# Side-chain replacements in a minibinder against RecU

The target is the Holliday junction resolvase RecU from Bacillaceae.

Target sequence: MMLKRGARVSKNDFDSFIYKKPNLFPIELKSTQSKSISFNEKIIKSHQIKALEDASKYDGLIAGFIMNFRDFDNETYFVHINEFVKLKYYAENQIKDHKYKSKLNKSSISLDNCREIGVHLLNRKKQVKYTYYVNKLLDELIERYGVK

Starting binder sequence: MEFLENYGLSVEEYEKLAKLAKESKDPEEISSYLESIGFKFILKEETKNILIYQFKKGKKNIVDMFLLKNSKGEVEIILTFSSPGFKSKHLWPN

Structure prediction before any mutation:
């Protein structure tokens, strides 16, 4: 009989949970070969959105998605959960009175959307792996979303 | 696959910590338990909104205990487990 070790299963679990003074960063990771990431429940689960929204209500937490577009120069963005939810609302409801410059697709968030509303996570390929400049991203997130 | 021994913990110790964080929510009880299983208190750090206690076992195994207040002013406790070379783990009780 194999015992399950180190596993956690919870609808509030995050893929990553990082501390950099004075903030905590609950993060869900999404990666695609496409130019967009679907809002489909199987791809971006409603409990993940709820968990990030709940986390973002704590002062000092900066919660969001990391959106990775592997086939487009591995471009990667942090999208704050509040920005994601707002974009999703406008996109799914086809609201035309908005100030987004990029096209809103009804059922997905695109690379162009992430370029507009996200914070760039710099990275470079090292042999067969990518190195991500997480510390620089966190500094930018603290500056942009941190408690004033 | 992350094995708990990579973080200086048995399954039983991990499950006890999860229970304490979820049910008792008493940072002193959690601190005492961590010390009883070989973790030593290293530092306390306080920001406006987050209180952190850090513990270390041996050369490399770190537990951070984060105390947060939710929108109702209730205390929530998050535990993170770190060891160089392994992905960090966390307990988010709610």
């Amino acid at each position: 009989m194999m015992l399950k070790r180190g596993a956690r299963v919870s609808k509030n679990d995050f893929d990553s949970f990082i501390y950099k003074k004075p903030n905590l960063f609950p993060i869900e990771l999404k990666s695609t070969q496409s130019k967009s990431i679907s809002f489909n429940e199987k791809i971006i689960k409603s409990h993940q959105i709820k968990a990030l929204e709940d986390a973002s209500k704590y002062d000092g937490l900066i919660a969001g998605f990391i959106m990775n577009f592997r086939d487009f120069d591995n471009e990667t963005y942090f999208v704050h959960i509040n920005e994601f939810v707002k974009l999703k609302y406008y996109a799914e409801n086809q609201i035309k009175d908005h100030k987004y410059k990029s096209k809103l697709n009804k059922s997905s968030i695109s690379l162009d959307n992430c370029r507009e509303i996200g914070v760039h996570l710099l990275n470079r390929k090292k042999q067969v792996k990518y190195t991500y400049y997480v510390n620089k991203l966190l500094d930018e997130l603290i500056e942009r979303y941190g408690v004033k | 696959m992350e094995f708990l021994e990579n973080y200086g913990l048995s399954v039983e110790e991990y499950e006890k910590l999860a229970k304490l964080a979820k049910e008792s929510k008493d940072p002193e009880e959690i601190s005492s338990y961590l010390e009883s299983i070989g973790f030593k208190f290293i530092l306390k750090e306080e920001t406006k909104n987050i209180l952190i206690y850090q513990f270390k076992k041996g050369k490399k195994n770190i537990v951070d205990m984060f105390l947060l207040k939710n929108s109702k002013g209730e205390v929530e406790i998050i535990l993170t487990f770190s060891s160089p070379g392994f992905k960090s783990k966390h307990l988010w009780p709610n």

All structures and outcomes here are computed rather than measured, with each effect drawn from a comparison of predicted interfaces.

## p.Leu68Thr

The predicted interaction of the p.Leu68Thr candidate loses strength against the starting binder. Leu68, on binder strand 3, rests against target Tyr58 and Leu61, whereas the threonine variant cannot be placed reliably. A smaller, more polar side chain may cover that hydrophobic patch less well in this setting. The starting binder remains the working design.

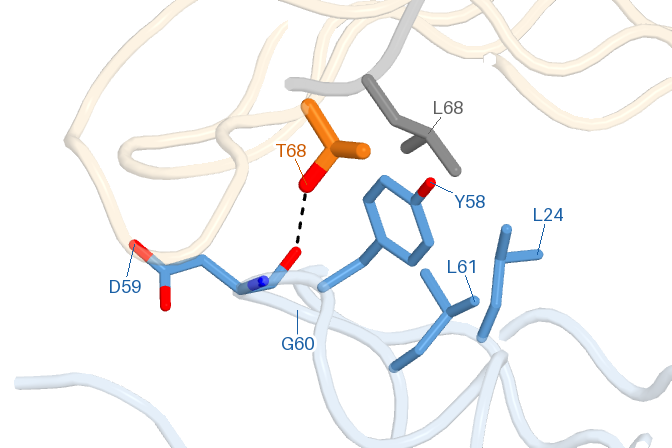
Binder p.Leu68Thr near target Tyr58, Asp59 and Leu61, with the old side chain gray, the new one orange and target residues blue. In every panel, a dashed line is a polar contact in that particular model; the text follows the consensus of the predictions, so the two can differ.

## p.Leu91Gln

For p.Leu91Gln, the prediction is reduced binding. Leu91, on binder strand 5, has no steady contact with the target, and the glutamine candidate has no dependable bound position, so contacts do not explain the loss. Leucine stays.

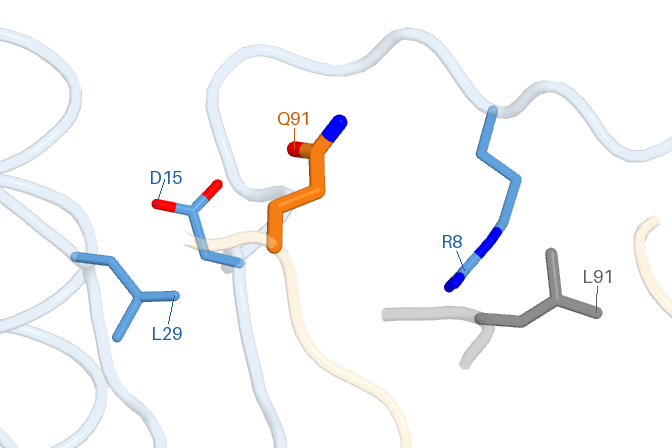
Binder p.Leu91Gln overlaid on the earlier design's pose, with target Arg8, Asp15 and Leu29.

## p.Asn49Ser

With p.Asn49Ser in place, the binder is predicted to outbind the working design. This loop position touches target Asp59 with either side chain, but the binder shifts. Its Phe66 moves from target Tyr19 to Phe17, its Lys69 reaches target Asp59, and its Glu76 hydrogen-bonds to target Tyr58. Binder Ile78 leaves target Phe17, and binder Lys89 is no longer close to the like-charged target Arg8.

The benefit may come from this reseating more than from serine's own contact. Ser49 is carried forward.

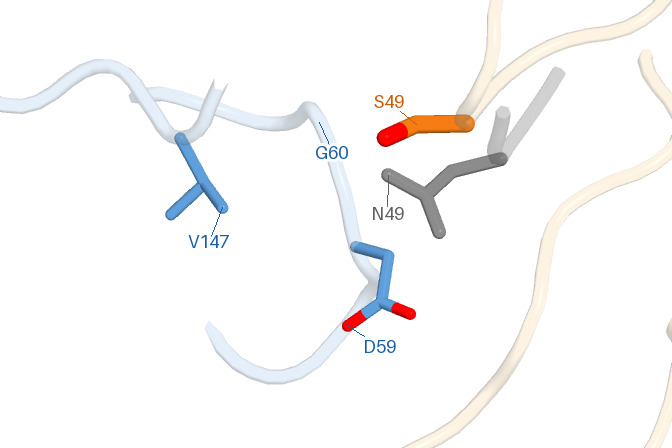
Binder p.Asn49Ser beside target Asp59 and Gly60.

## p.Leu68Thr and p.Lys89Ala

The modelled interaction of the candidate combining p.Leu68Thr and p.Lys89Ala gains greatly in strength over the working design. Binder Thr68 gives up target Leu61, keeps Tyr58 and adds a hydrogen bond to the Asp59 backbone. On binder strand 5, Lys89 lies against target Val9 and Asp13, while the compact alanine retains only Val9.

Thr68 alone fares worse in the starting binder, so its value probably depends on Ser49, Ala89 or both. Neither replacement can be credited separately, and both enter the working design.

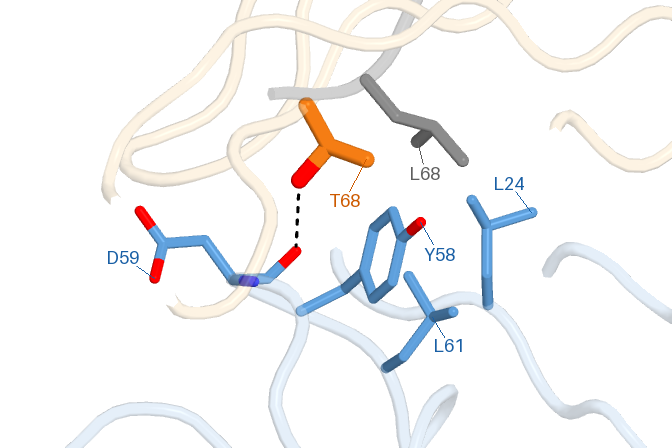
Binder p.Leu68Thr with target Leu24, Tyr58, Asp59 and Leu61.

## p.Ala89Leu and p.Trp92Tyr

For p.Ala89Leu with p.Trp92Tyr, the prediction is sharply reduced binding. Binder Ala89 touches target Val9, and the binder's loop residue Trp92 nestles among target Asp13, Phe14, Phe17, Ala55, Tyr58 and Leu61. The candidate yields no trustworthy complex. Leucine may be too bulky, or tyrosine's hydroxyl may suit the largely hydrophobic pocket poorly, but the pair cannot distinguish these possibilities. Neither is kept.

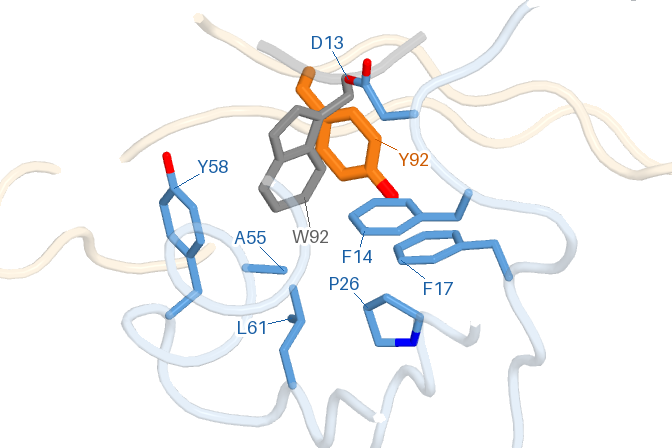
Binder p.Trp92Tyr among target Phe14, Phe17, Tyr58 and Leu61.

## p.His90Tyr

With p.His90Tyr in place, the binder is expected to fall far short of the working design. His90, on binder strand 5, lies against target Asn12, Phe14 and Phe17. It hydrogen-bonds to the backbone of target Asp13 and Phe14, and through its own backbone to Asn12. The candidate's placement is uncertain, but the longer tyrosine plausibly cannot reproduce this polar fit. Histidine stays.

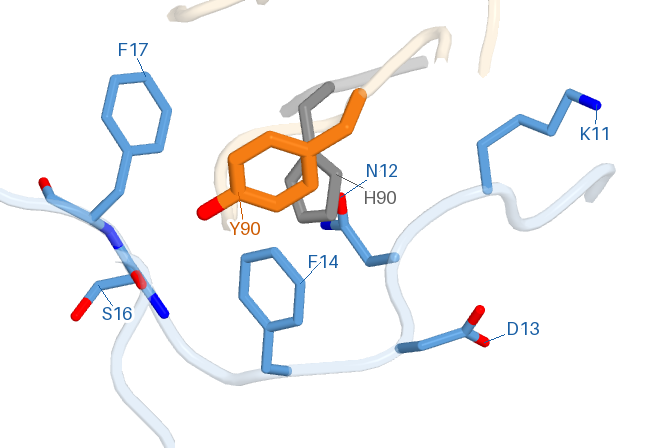
Binder p.His90Tyr with target Asn12, Asp13, Phe14 and Phe17.

## p.Leu4Ala and p.Lys69Ala

The computed interaction of the p.Leu4Ala and p.Lys69Ala candidate is much weaker than that of the working design. Leu4, in the binder's N-terminal loop, covers target Ala7, Arg8 and Val9 and pairs backbone to backbone with Ala7. Lys69, on binder strand 3, pairs likewise with target Asp59.

No reliable bound arrangement emerges. Alanine can still form backbone bonds, so lost leucine packing or altered local conformation may be responsible, though neither replacement is tested alone. Both are dropped.

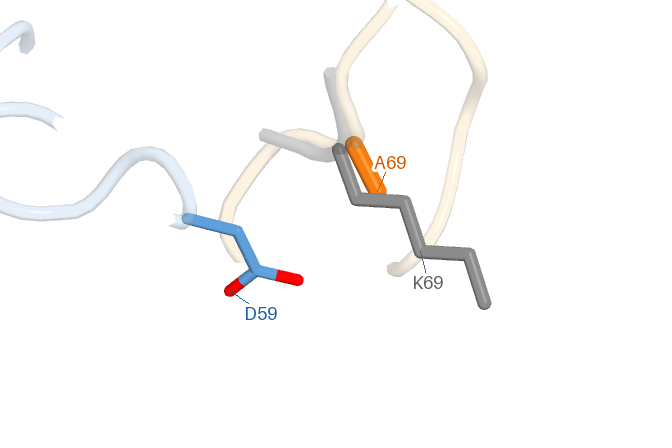
Binder p.Lys69Ala superimposed on the earlier design's pose, beside target Asp59.

## p.Asn70Ser and p.His90Phe

For p.Asn70Ser with p.His90Phe, the prediction is a large loss of binding. Asn70, on binder strand 3, leans on target Tyr58, while binder His90 bonds to the target backbone. The candidate cannot be positioned with confidence. Serine has less reach, and phenylalanine lacks histidine's ring nitrogens, so either could contribute. The working design is unchanged.

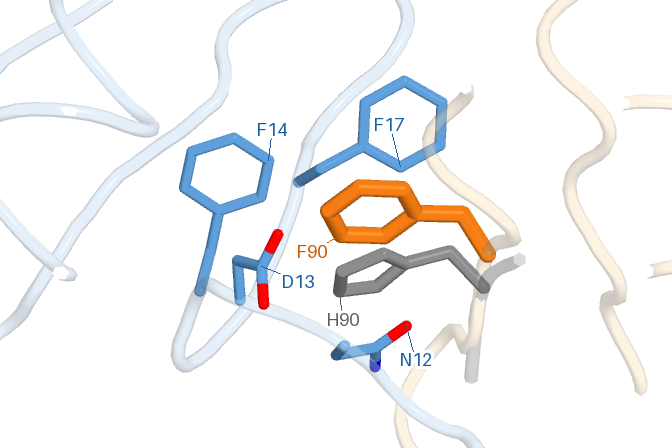
Binder p.His90Phe alongside target Asn12, Asp13, Phe14 and Phe17.

## p.Ile78Leu

With p.Ile78Leu in place, the binder is predicted to underperform the working design by a wide margin. In the working design, Ile78 on strand 4 again meets target Phe17, but the leucine candidate has no well-defined placement. The residues are similarly hydrophobic, which suggests that shape matters, or that the strand prefers beta-branched isoleucine. Ile78 stays.

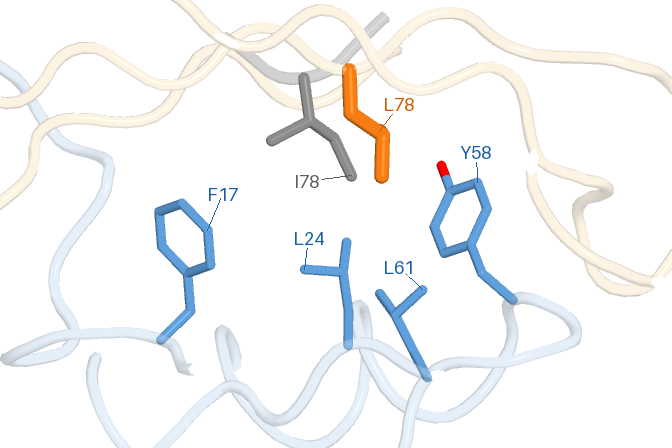
Binder p.Ile78Leu with target Phe17, Leu24, Tyr58 and Leu61.

## p.Ile52His

The predicted interaction of the p.Ile52His candidate gains strength over the working design. Both side chains, on binder strand 2, sit against target Tyr19, and a flat, polar ring may complement that tyrosine better. Elsewhere, binder Tyr14 gains contact with target Val9 and a hydrogen bond to the Ser10 backbone. The backbone of binder Ser88 bonds to target Asn12, while binder Lys87 loses its bond to the target Asp15 backbone. These distant adjustments may also contribute. His52 is carried forward.

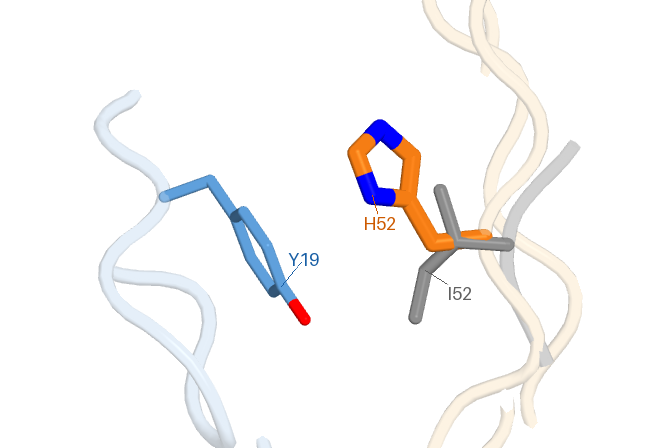
Binder p.Ile52His beside target Tyr19.

## p.Glu76Phe

For p.Glu76Phe, the prediction is weaker binding. Glutamate and phenylalanine both reach target Tyr58 from binder strand 4. However, binder Trp92 and Pro93 lose their hold on that tyrosine, and binder Ser71 leaves target Lys57. The added ring seems to disturb packing that its neighbours already supply. Glu76 is retained.

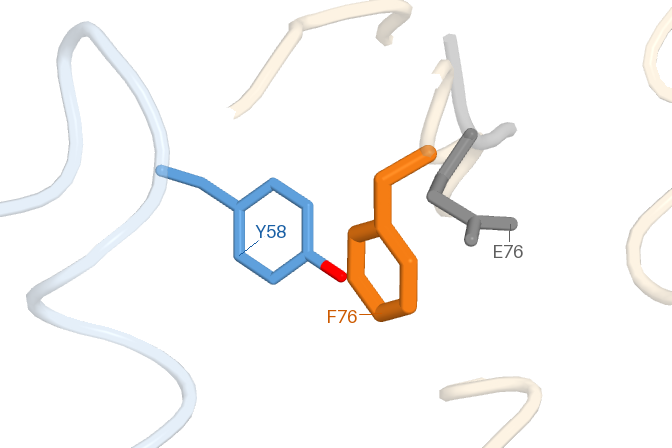
Binder p.Glu76Phe beside target Tyr58.

## p.Thr68Glu

With p.Thr68Glu in place, the binder is expected to trail far behind the working design. Binder Thr68 touches target Tyr58 and bonds to the Asp59 backbone, whereas the glutamate candidate finds no convincing seat. A longer, negative side chain may be repelled by target Asp59 or be costly to bury there. Threonine stays.

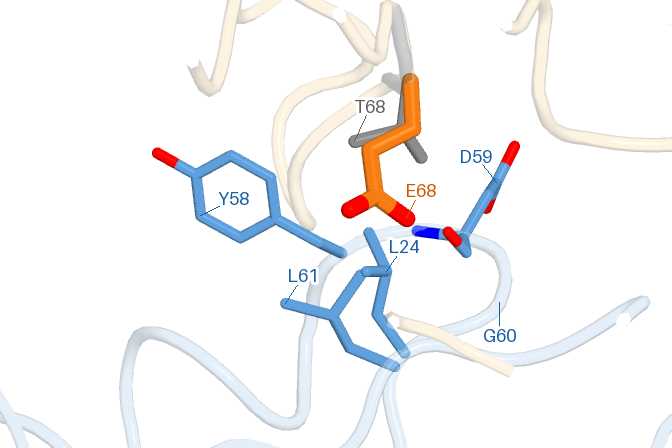
Binder p.Thr68Glu overlaid on the earlier design's pose, near target Tyr58, Asp59 and Leu61.

## p.Trp92Phe

The modelled interaction of the p.Trp92Phe candidate roughly keeps the strength of the working design. Phenylalanine reaches the same target residues as tryptophan, suggesting that a smaller nonpolar ring suffices in this pocket. Binder Lys87 regains its bond to the target Asp15 backbone, while binder Ser88 and Pro93 lose their links to target Asn12 and Tyr58, respectively. With no clear gain, Trp92 stays.

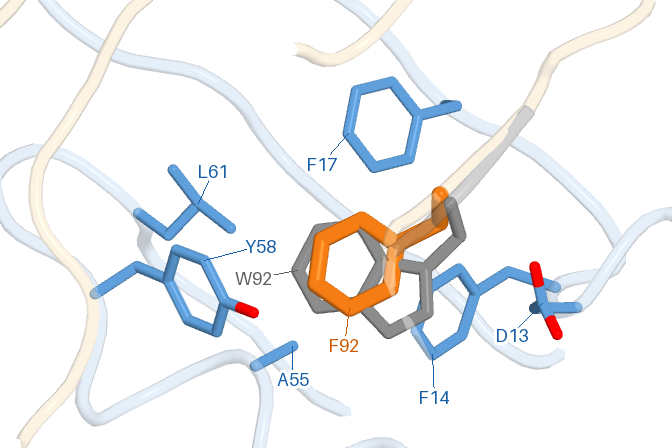
Binder p.Trp92Phe among target Phe14, Phe17, Ala55, Tyr58 and Leu61.

## p.Ala89Leu and p.His90Phe

For p.Ala89Leu with p.His90Phe, the prediction is reduced binding. Binder Leu89 loses alanine's contact with target Val9 and only grazes Asn12. Binder Phe90 covers target Asn12, Asp13, Phe14 and Phe17, but without histidine's hydrogen bonds. The binder's N-terminus also loosens: Met1 loses a bond to target Arg8 and contact with Lys11, and binder Glu2 unpairs from target Val9. Packing may be a poor substitute for the polar contacts, although the replacements' effects cannot be separated. Neither is kept.

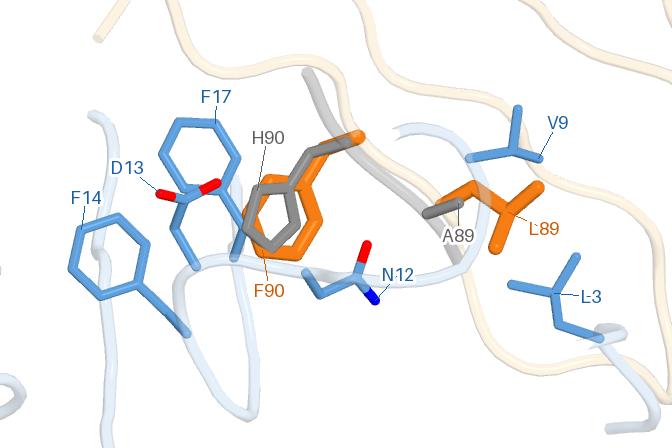
Binder p.His90Phe and p.Ala89Leu with target Val9, Asn12, Asp13, Phe14 and Phe17.

## p.Glu2Gln and p.His90Val

With p.Glu2Gln and p.His90Val in place, the binder is predicted to underperform the working design. In its N-terminal loop, Glu2 pairs with the target Val9 backbone, whereas glutamine merely brushes target Ala7 and Arg8. Binder Val90 keeps only target Phe17 and makes none of histidine's hydrogen bonds. Binder Met1 again loses its bond to target Arg8 and contact with Lys11, and binder Leu4 stops packing against target Ala7. Either replacement could underlie the loss, and both are dropped.

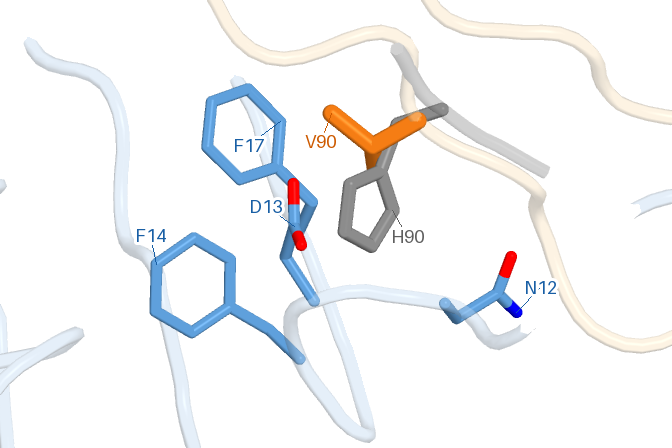
Binder p.His90Val with target Asn12, Asp13, Phe14 and Phe17.

## p.Asn49Ser, p.Ile52His, p.Leu68Thr and p.Lys89Ala together

The best design overall carries these four replacements. Its interface is modelled with confidence, and its predicted binding is far better than that of the starting binder.

Final sequence: MEFLENYGLSVEEYEKLAKLAKESKDPEEISSYLESIGFKFILKEETKSILHYQFKKGKKNIVDMFLTKNSKGEVEIILTFSSPGFKSAHLWPN

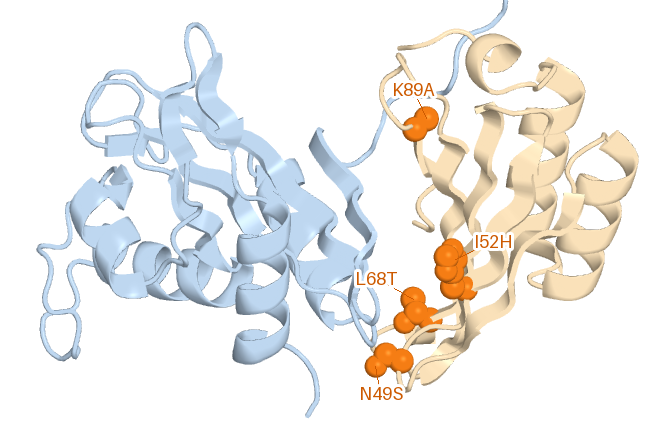
The whole final complex, with the target pale blue, the binder pale orange and side chains that differ from the start as orange spheres.

## What RecU wants from a binder

The predictions favor closely fitted hydrophobic side chains over target Phe14, Phe17, Tyr58 and Leu61, notably tryptophan or phenylalanine at binder position 92 and isoleucine at 78. Beside them they favor histidine at 90, which combines packing with hydrogen bonds to the target backbone. Every candidate that replaces it fares worse.

Around this core, the favored binder has histidine at 52 against target Tyr19 and serine at 49 against target Asp59. Threonine at 68 and alanine at 89 are favored as a pair when Ser49 is present. The binder's N-terminal loop, including Leu4, runs along target Ala7 to Val9, and its packing and backbone pairing appear worth preserving.

The predictions argue against binder Glu68, Phe76, Leu78, Tyr90 and Gln91, the last at a position with no steady target contact. Binder Leu89 and Tyr92 also warrant caution, though each appears only alongside another replacement.